Our target is a DUF3077 domain-containing protein from Pseudomonas: MPDSCPNYLAKMLPSLNPAEAAELVPSVGALKALGLEDNSQFTAALYLMEMLKATTEAELDMHMNQGKGFAEGLSCAKQISSSMCVSLCDLFDEAAQRGRLRIAA

Our starting binder is a nanobody: DVQLVESGGGVVQPGGSLRLSCVASGYTVDFLEMGWYRQAPGKEREKVAHIYVFDITDYADSAKGRFTISRDESKNTVYLQMNSLRPEDTAAYYCRALSFETAEYYWGQGTLVTVSS

Modelled complex:
Amino acid sequence: MPDSCPNYLAKMLPSLNPAEAAELVPSVGALKALGLEDNSQFTAALYLMEMLKATTEAELDMHMNQGKGFAEGLSCAKQISSSMCVSLCDLFDEAAQRGRLRIAA
Amino acid sequence: DVQLVESGGGVVQPGGSLRLSCVASGYTVDFLEMGWYRQAPGKEREKVAHIYVFDITDYADSAKGRFTISRDESKNTVYLQMNSLRPEDTAAYYCRALSFETAEYYWGQGTLVTVSS
Repeated sequence: MPDSCPNYLAKMLPSLNPAEAAELVPSVGALKALGLEDNSQFTAALYLMEMLKATTEAELDMHMNQGKGFAEGLSCAKQISSSMCVSLCDLFDEAAQRGRLRIAA
Repeated sequence: DVQLVESGGGVVQPGGSLRLSCVASGYTVDFLEMGWYRQAPGKEREKVAHIYVFDITDYADSAKGRFTISRDESKNTVYLQMNSLRPEDTAAYYCRALSFETAEYYWGQGTLVTVSS
């Protein structure tokens, strides 16, 4: 899938400035540690990138909730365990906290 | 405490190949980004190739189809396989990495590649 998520990431990751990269690092590290299936990992990373680029709290919360909805969908489809779903939702909550600090600055 | 050491540079004829290596020490190769840059005499340093987390790669137009970036996490090493080398590829090649642990960029000291007949 050069088609959507990997192509999007290949365009967005090179464009990050140092501050954006530093904000993203903890979230990507946590995501990698979960060991999700590739397409699920790319999709979660897409939502993290959208949160990183958000300029308002409303926009940030929208993408955070997309990520959480994705995690719940994977859990309902039995692609991930309940505990992994909680971990993924916590990951998005933590990313949102970083984004709120950036937006408030 | 993070050190990047490049190797594999040298003199080759046009059409030849070289494989550059960049070994990271001090910390892990867990990185958001690692990559290769080059600087020819009288020119600005330019990106050649990046490899990101999840093995997502990105190449400069001049490298596409000829160069391949890859990594071996077990050896804390990133590679640049350069094929079909041309005189305009002559440059000092530098490795750069963004560490997950420090959120800082680190540069290697460079390795010289000369392509001449």

Residues are numbered sequentially along each chain, not by an antibody scheme. Every structure and binding outcome here is computed, not measured.

The site is mostly helical and nonpolar. The binder's CDR2 reaches target residues from L9 to F42, while CDR1 and CDR3 lie against the stretch from A21 to G29. Binder D30 and E73 form salt bridges with target K32. Each design modifies the baseline, our best binder so far.

## Design 1: Y52→K, F54→E

We begin in CDR2, where Y52 rests on target L13 and P14, and F54 on V28, L31, K32, Q41 and F42. If the binder takes on these charges, its engagement will likely be impaired. No reliable pose emerges, plausibly because charges replace rings on largely greasy surfaces.

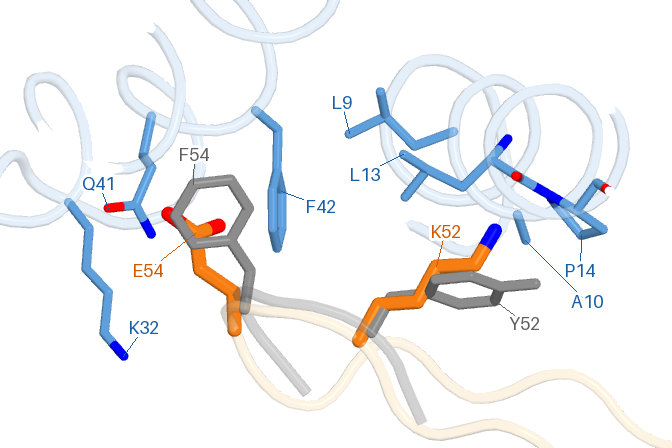
Y52→K and F54→E overlaid on the baseline pose near target L13, P14 and F42, with old side chains gray, new ones orange and target residues blue. Here and below, any dashes link polar atoms that lie close in one sampled model; the text follows the consensus of the predictions, so the two can differ.

## Design 2: D55→G, F100→L

D55 in CDR2 has no stable contact, while F100 in CDR3 covers target V25, V28 and G29. With these substitutions, predicted binding goes up, and we carry both forward. L100 keeps V25 and V28, and G55 stays unengaged. Binder R71 no longer sits near the like charge of target K32, and D30 now packs against that lysine, though A103 loses target A22. Better electrostatics may contribute, but we cannot divide the credit.

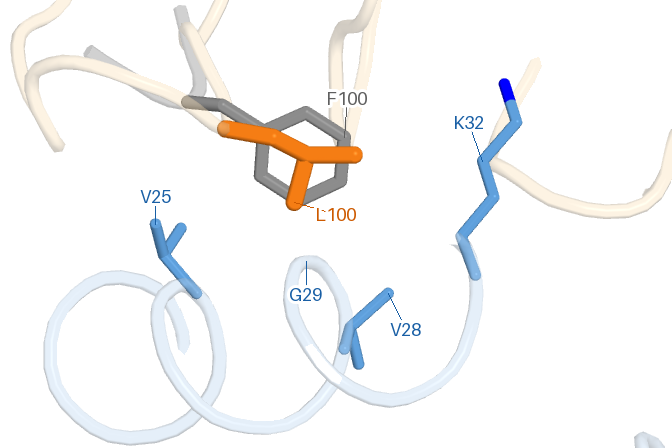
F100→L beside target V25, V28, G29 and K32.

## Design 3: S99→D, L100→Y

In CDR3, S99 grazes target V25, and L100 sits on V25 and V28. This variant is modelled as a weaker binder. D99 makes no lasting contact, and Y100 trades V28 for A21. Added polarity may suit these valines poorly.

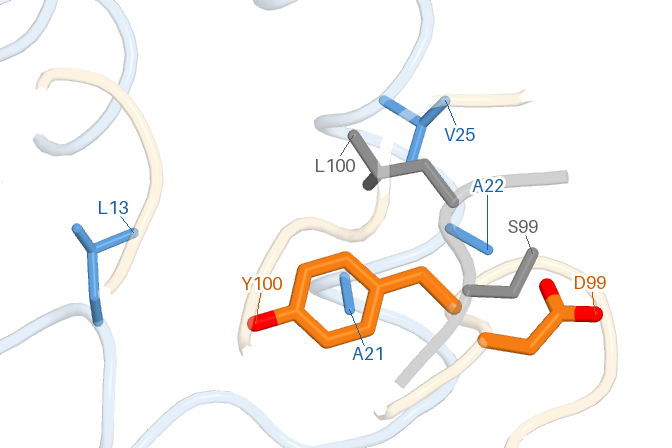
S99→D and L100→Y near target A21 and V25, with the old binder overlaid on the new pose.

## Design 4: L100→Y, E101→D

Tyrosine again replaces the leucine on target V25 and V28, while E101, which has no regular partner, is shortened. The result falls far below the baseline in predicted binding, with no dependable pose. Tyrosine, shared with the previous design, is the likelier suspect.

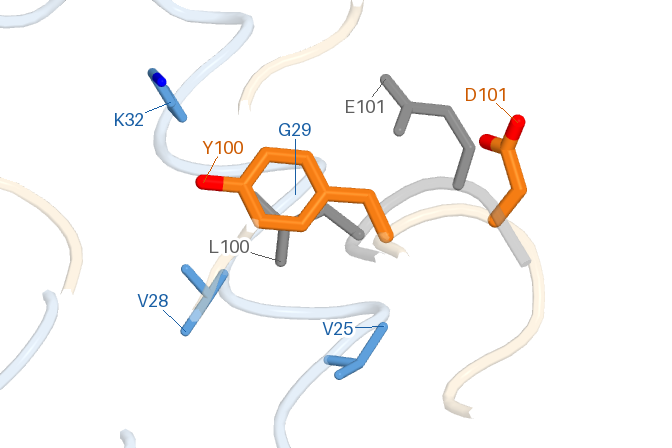
L100→Y and E101→D overlaid on the baseline pose near target V25 and V28.

## Design 5: F54→V, L100→G

Here we shrink F54, which lies against target L31, K32, Q41 and F42, and remove the L100 side chain from V25 and V28. Engagement will likely be severely impaired. The model finds no convincing pose, probably because too much nonpolar packing disappears.

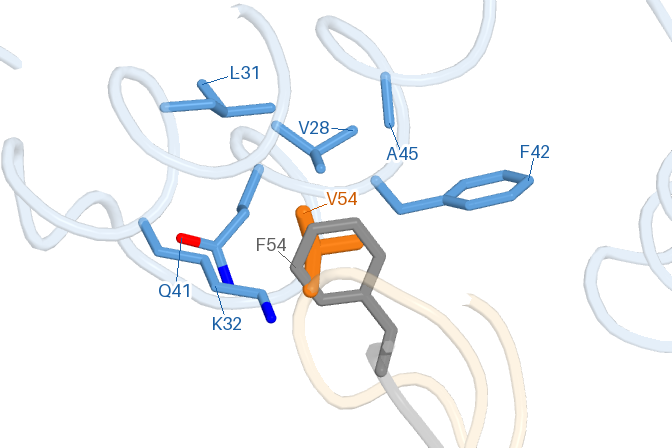
F54→V among target V28, L31, K32, Q41, F42 and A45.

## Design 6: E33→M, D58→Y

E33 in CDR1 has no consistent contact, and D58 in CDR2 meets target P14. Apply this pair and computed binding rises, so both join the baseline. Y58 stays on P14, while M33 remains unengaged. Binder K47, in the framework, gains a hydrogen bond to the P14 backbone, and Y105 reaches target A21. Aromatic rings pack well against proline, which may explain the gain, though M33 could help indirectly.

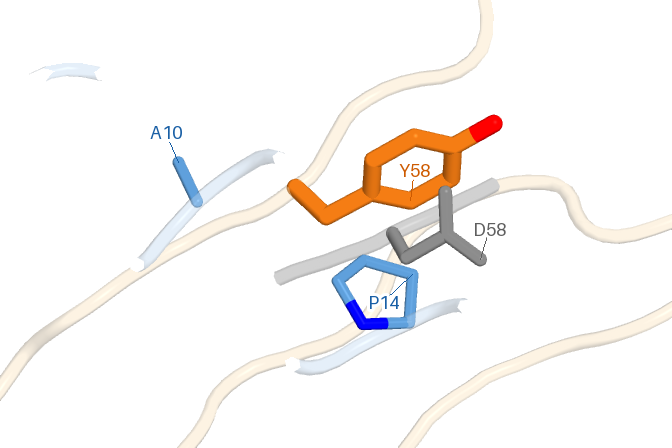
D58→Y beside target A10 and P14.

## Design 7: Y52→L, Y58→F

Both tyrosines touch target P14, and Y52 also touches L13. The variant appears a much weaker binder in the model and has no trustworthy pose. Both replacements are hydrophobic, so greasiness alone seems insufficient. The ring at 52 or either hydroxyl may matter.

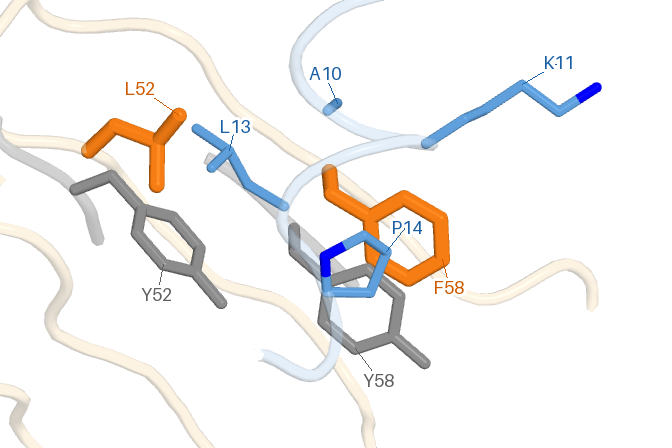
Y52→L and Y58→F near target A10, K11, L13 and P14.

## Design 8: Y52→W, S99→W

Now tryptophans replace Y52, on target L13 and P14, and S99, at the edge of V25. This binder is predicted to underperform the baseline by a wide margin. No pose is credible, and either bulky ring could be crowding the interface.

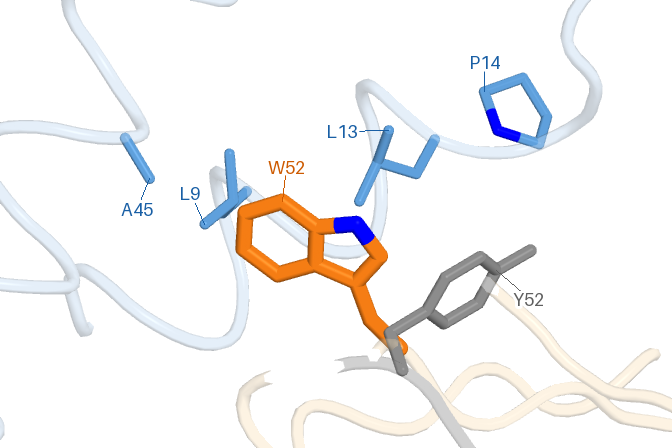
Y52→W near target L9, L13, P14 and A45.

## Design 9: L32→W, Y52→D

L32 in CDR1 contacts target V25 and V28, and Y52 covers L13 and P14. With these substitutions, engagement will likely suffer greatly. The model cannot place the binder reliably. Tryptophan may be too large, and aspartate offers little to leucine and proline.

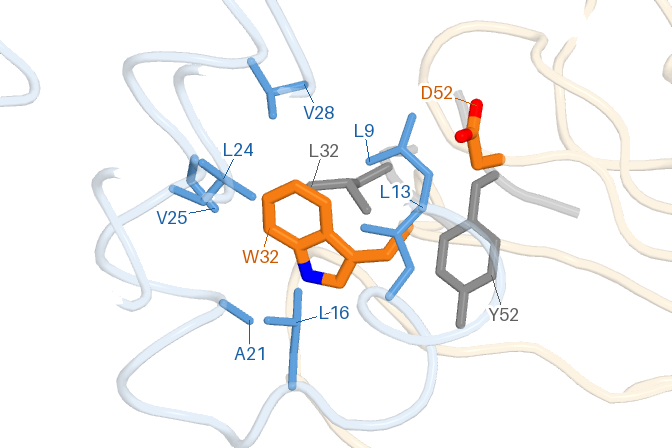
L32→W and Y52→D near target L13, V25 and V28.

## Design 10: Y58→D, L98→H

We return the P14 contact at position 58 to aspartate and change L98, which lies in CDR3 against target A21 and V25. Predicted binding drops sharply. D58 only brushes P14, H98 only brushes A21, and binder K47 loses its hydrogen bond. Two nonpolar patches seem to loosen together.

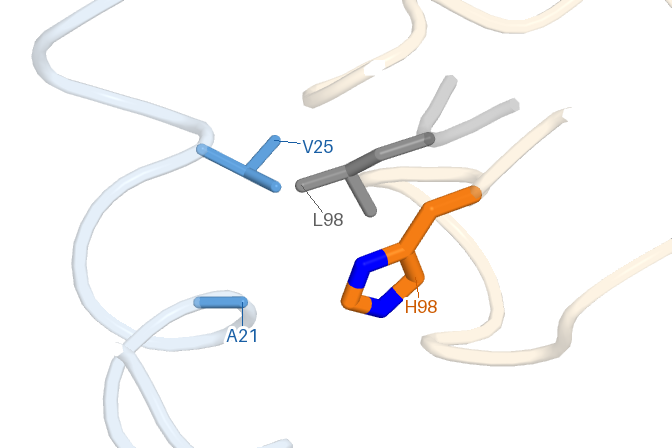
L98→H beside target A21 and V25.

## Design 11: Y52→M, L98→E

Methionine replaces the ring on target L13 and P14, and glutamate replaces the leucine on A21 and V25. The modelled variant is far weaker, without a settled pose. A flexible chain may not stand in for tyrosine, and a charge probably suits the alanine and valine badly.

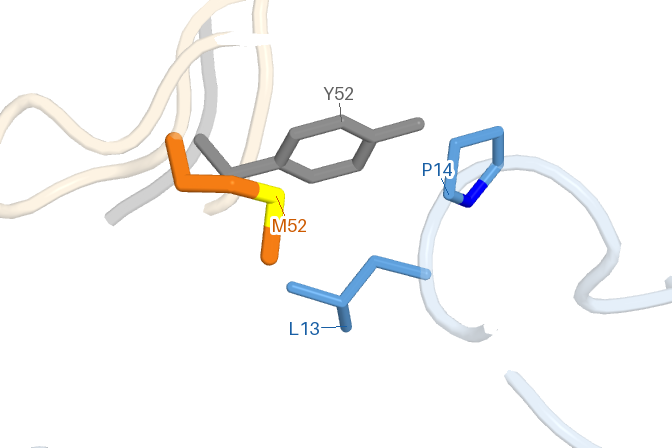
Y52→M overlaid on the baseline pose beside target L13 and P14.

## Design 12: L98→I, E101→D

These are conservative substitutions, at L98 on target A21 and V25 and at the unengaged E101. The design far outperforms the baseline in predicted binding, and we keep both. Yet I98 has no persistent contact, and D101 merely skims V25. Binder I56 gains target P6 and L100 gains G29, while L32 loses V28. The contacts hardly explain so large a gain; perhaps CDR3 adopts a more favorable shape.

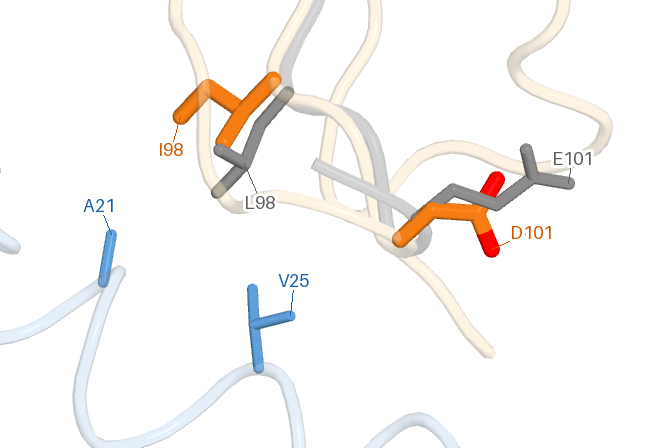
L98→I and E101→D near target A21 and V25.

## Design 13: L32→F, V53→L

We enlarge L32, now on target V25, and V53, on V28. Engagement is expected to weaken. F32 spreads across L13, L16, L24, V25 and V28, and L53 adds K32. However, binder F54 loses target F42 and A45, and L100 loses V25. The extra bulk seems to displace existing anchors, so more contact at one position can cost the whole interface.

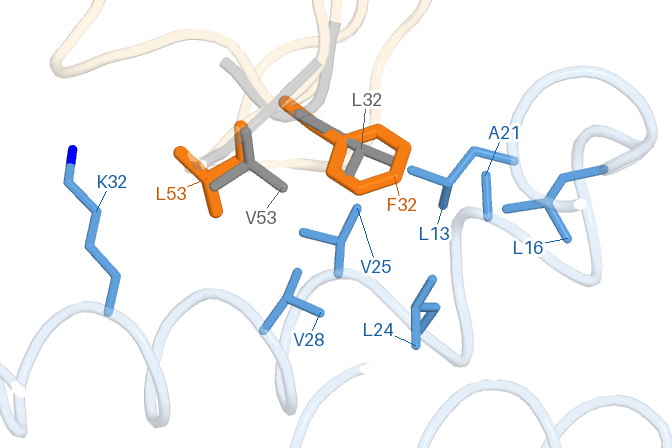
L32→F and V53→L near target L13, L24, V28 and K32.

## Design 14: I56→Y, L100→Y

I56 in CDR2 nestles among target P6, L9, A10, L13 and F42, while L100 spans V25, V28 and G29. Make both tyrosine and computed binding falls steeply, leaving no reliable pose. Y56 may overfill its niche, but Y100 has accompanied losses before, so the cause is ambiguous.

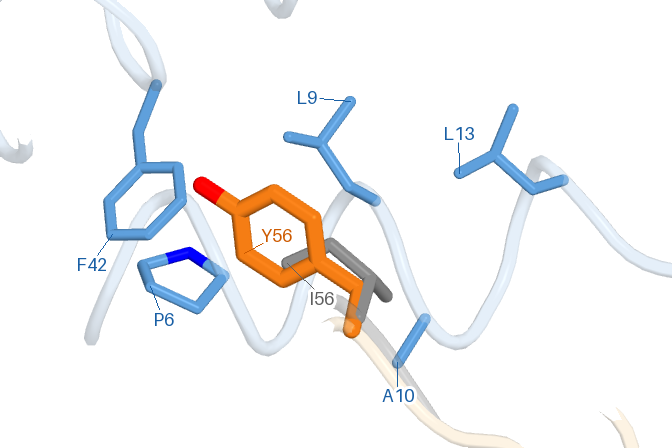
I56→Y overlaid on the baseline pose among target P6, L9, A10, L13 and F42.

## Design 15: D30→R, L32→W

In CDR1, D30 forms a salt bridge with target K32, and L32 touches V25. This variant is modelled as much weaker, and its placement is uncertain. Arginine presumably turns attraction into repulsion, and tryptophan may again be too bulky.

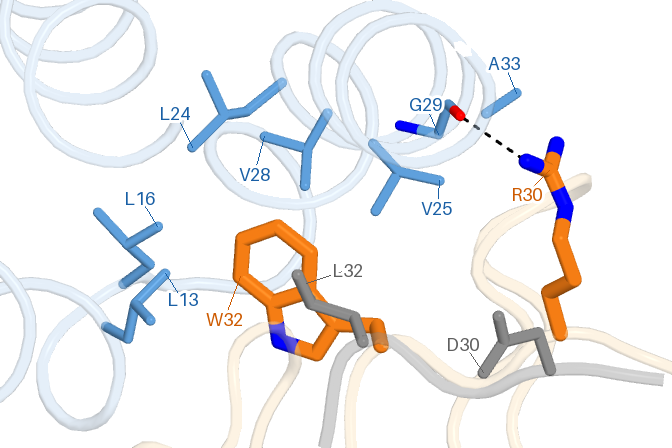
D30→R and L32→W near target V25, V28 and G29.

## Design 16: I98→L, S99→T

We restore leucine at the unengaged position 98 and add a methyl group to S99, beside target V25. The design trails the baseline in predicted binding. L98 just reaches A21, and T99 still grazes V25. Binder Y105 loses A21, although L32 regains V28 and E73 pairs with K32. These mixed changes give no clear explanation, but the result fits a preference for isoleucine at 98.

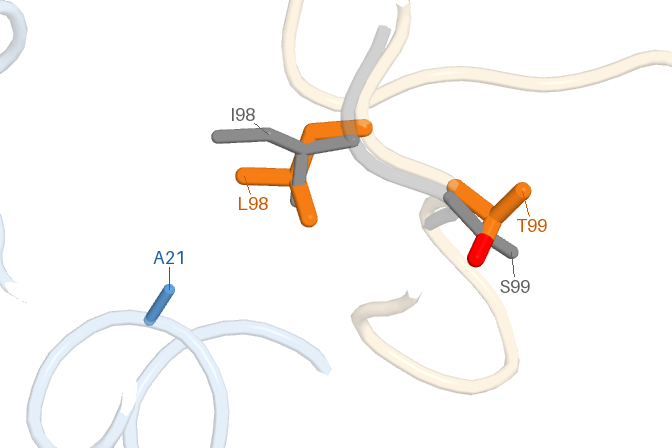
I98→L and S99→T near target A21.

## What this target asks of a binder

Our best is design 12, which carries E33→M, D55→G, D58→Y, L98→I, F100→L and E101→D. It is predicted to bind far better than the start, with a confidently modelled interface: DVQLVESGGGVVQPGGSLRLSCVASGYTVDFLMMGWYRQAPGKEREKVAHIYVFGITYYADSAKGRFTISRDESKNTVYLQMNSLRPEDTAAYYCRAISLDTAEYYWGQGTLVTVSS

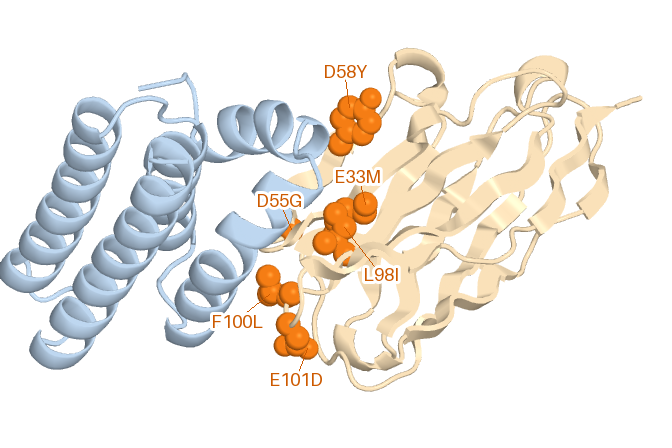
The final complex, with the target pale blue, the binder pale orange and side chains that differ from the start as orange spheres.

The predictions favor well-fitted nonpolar packing, with a few polar partners. In CDR2, that means tyrosines at 52 and 58 against target P14, phenylalanine at 54 against L31 and F42, and isoleucine at 56 among L9, A10 and L13. Along target V25 and V28, they favor modest aliphatic side chains: binder L32, V53 and L100. Binder A103 and Y105 extend this surface toward target A22, A21 and P18, and I98 with D101 may support the loop. Binder D30 supplies an acid for target K32, and K47 donates a hydrogen bond to the P14 backbone.

The predictions disfavor charges on the nonpolar patches, a positive residue at 30, large rings at 32, tyrosine or glycine at 100, and every tested replacement of Y52. Because the substitutions come in pairs, each single-position preference remains an inference.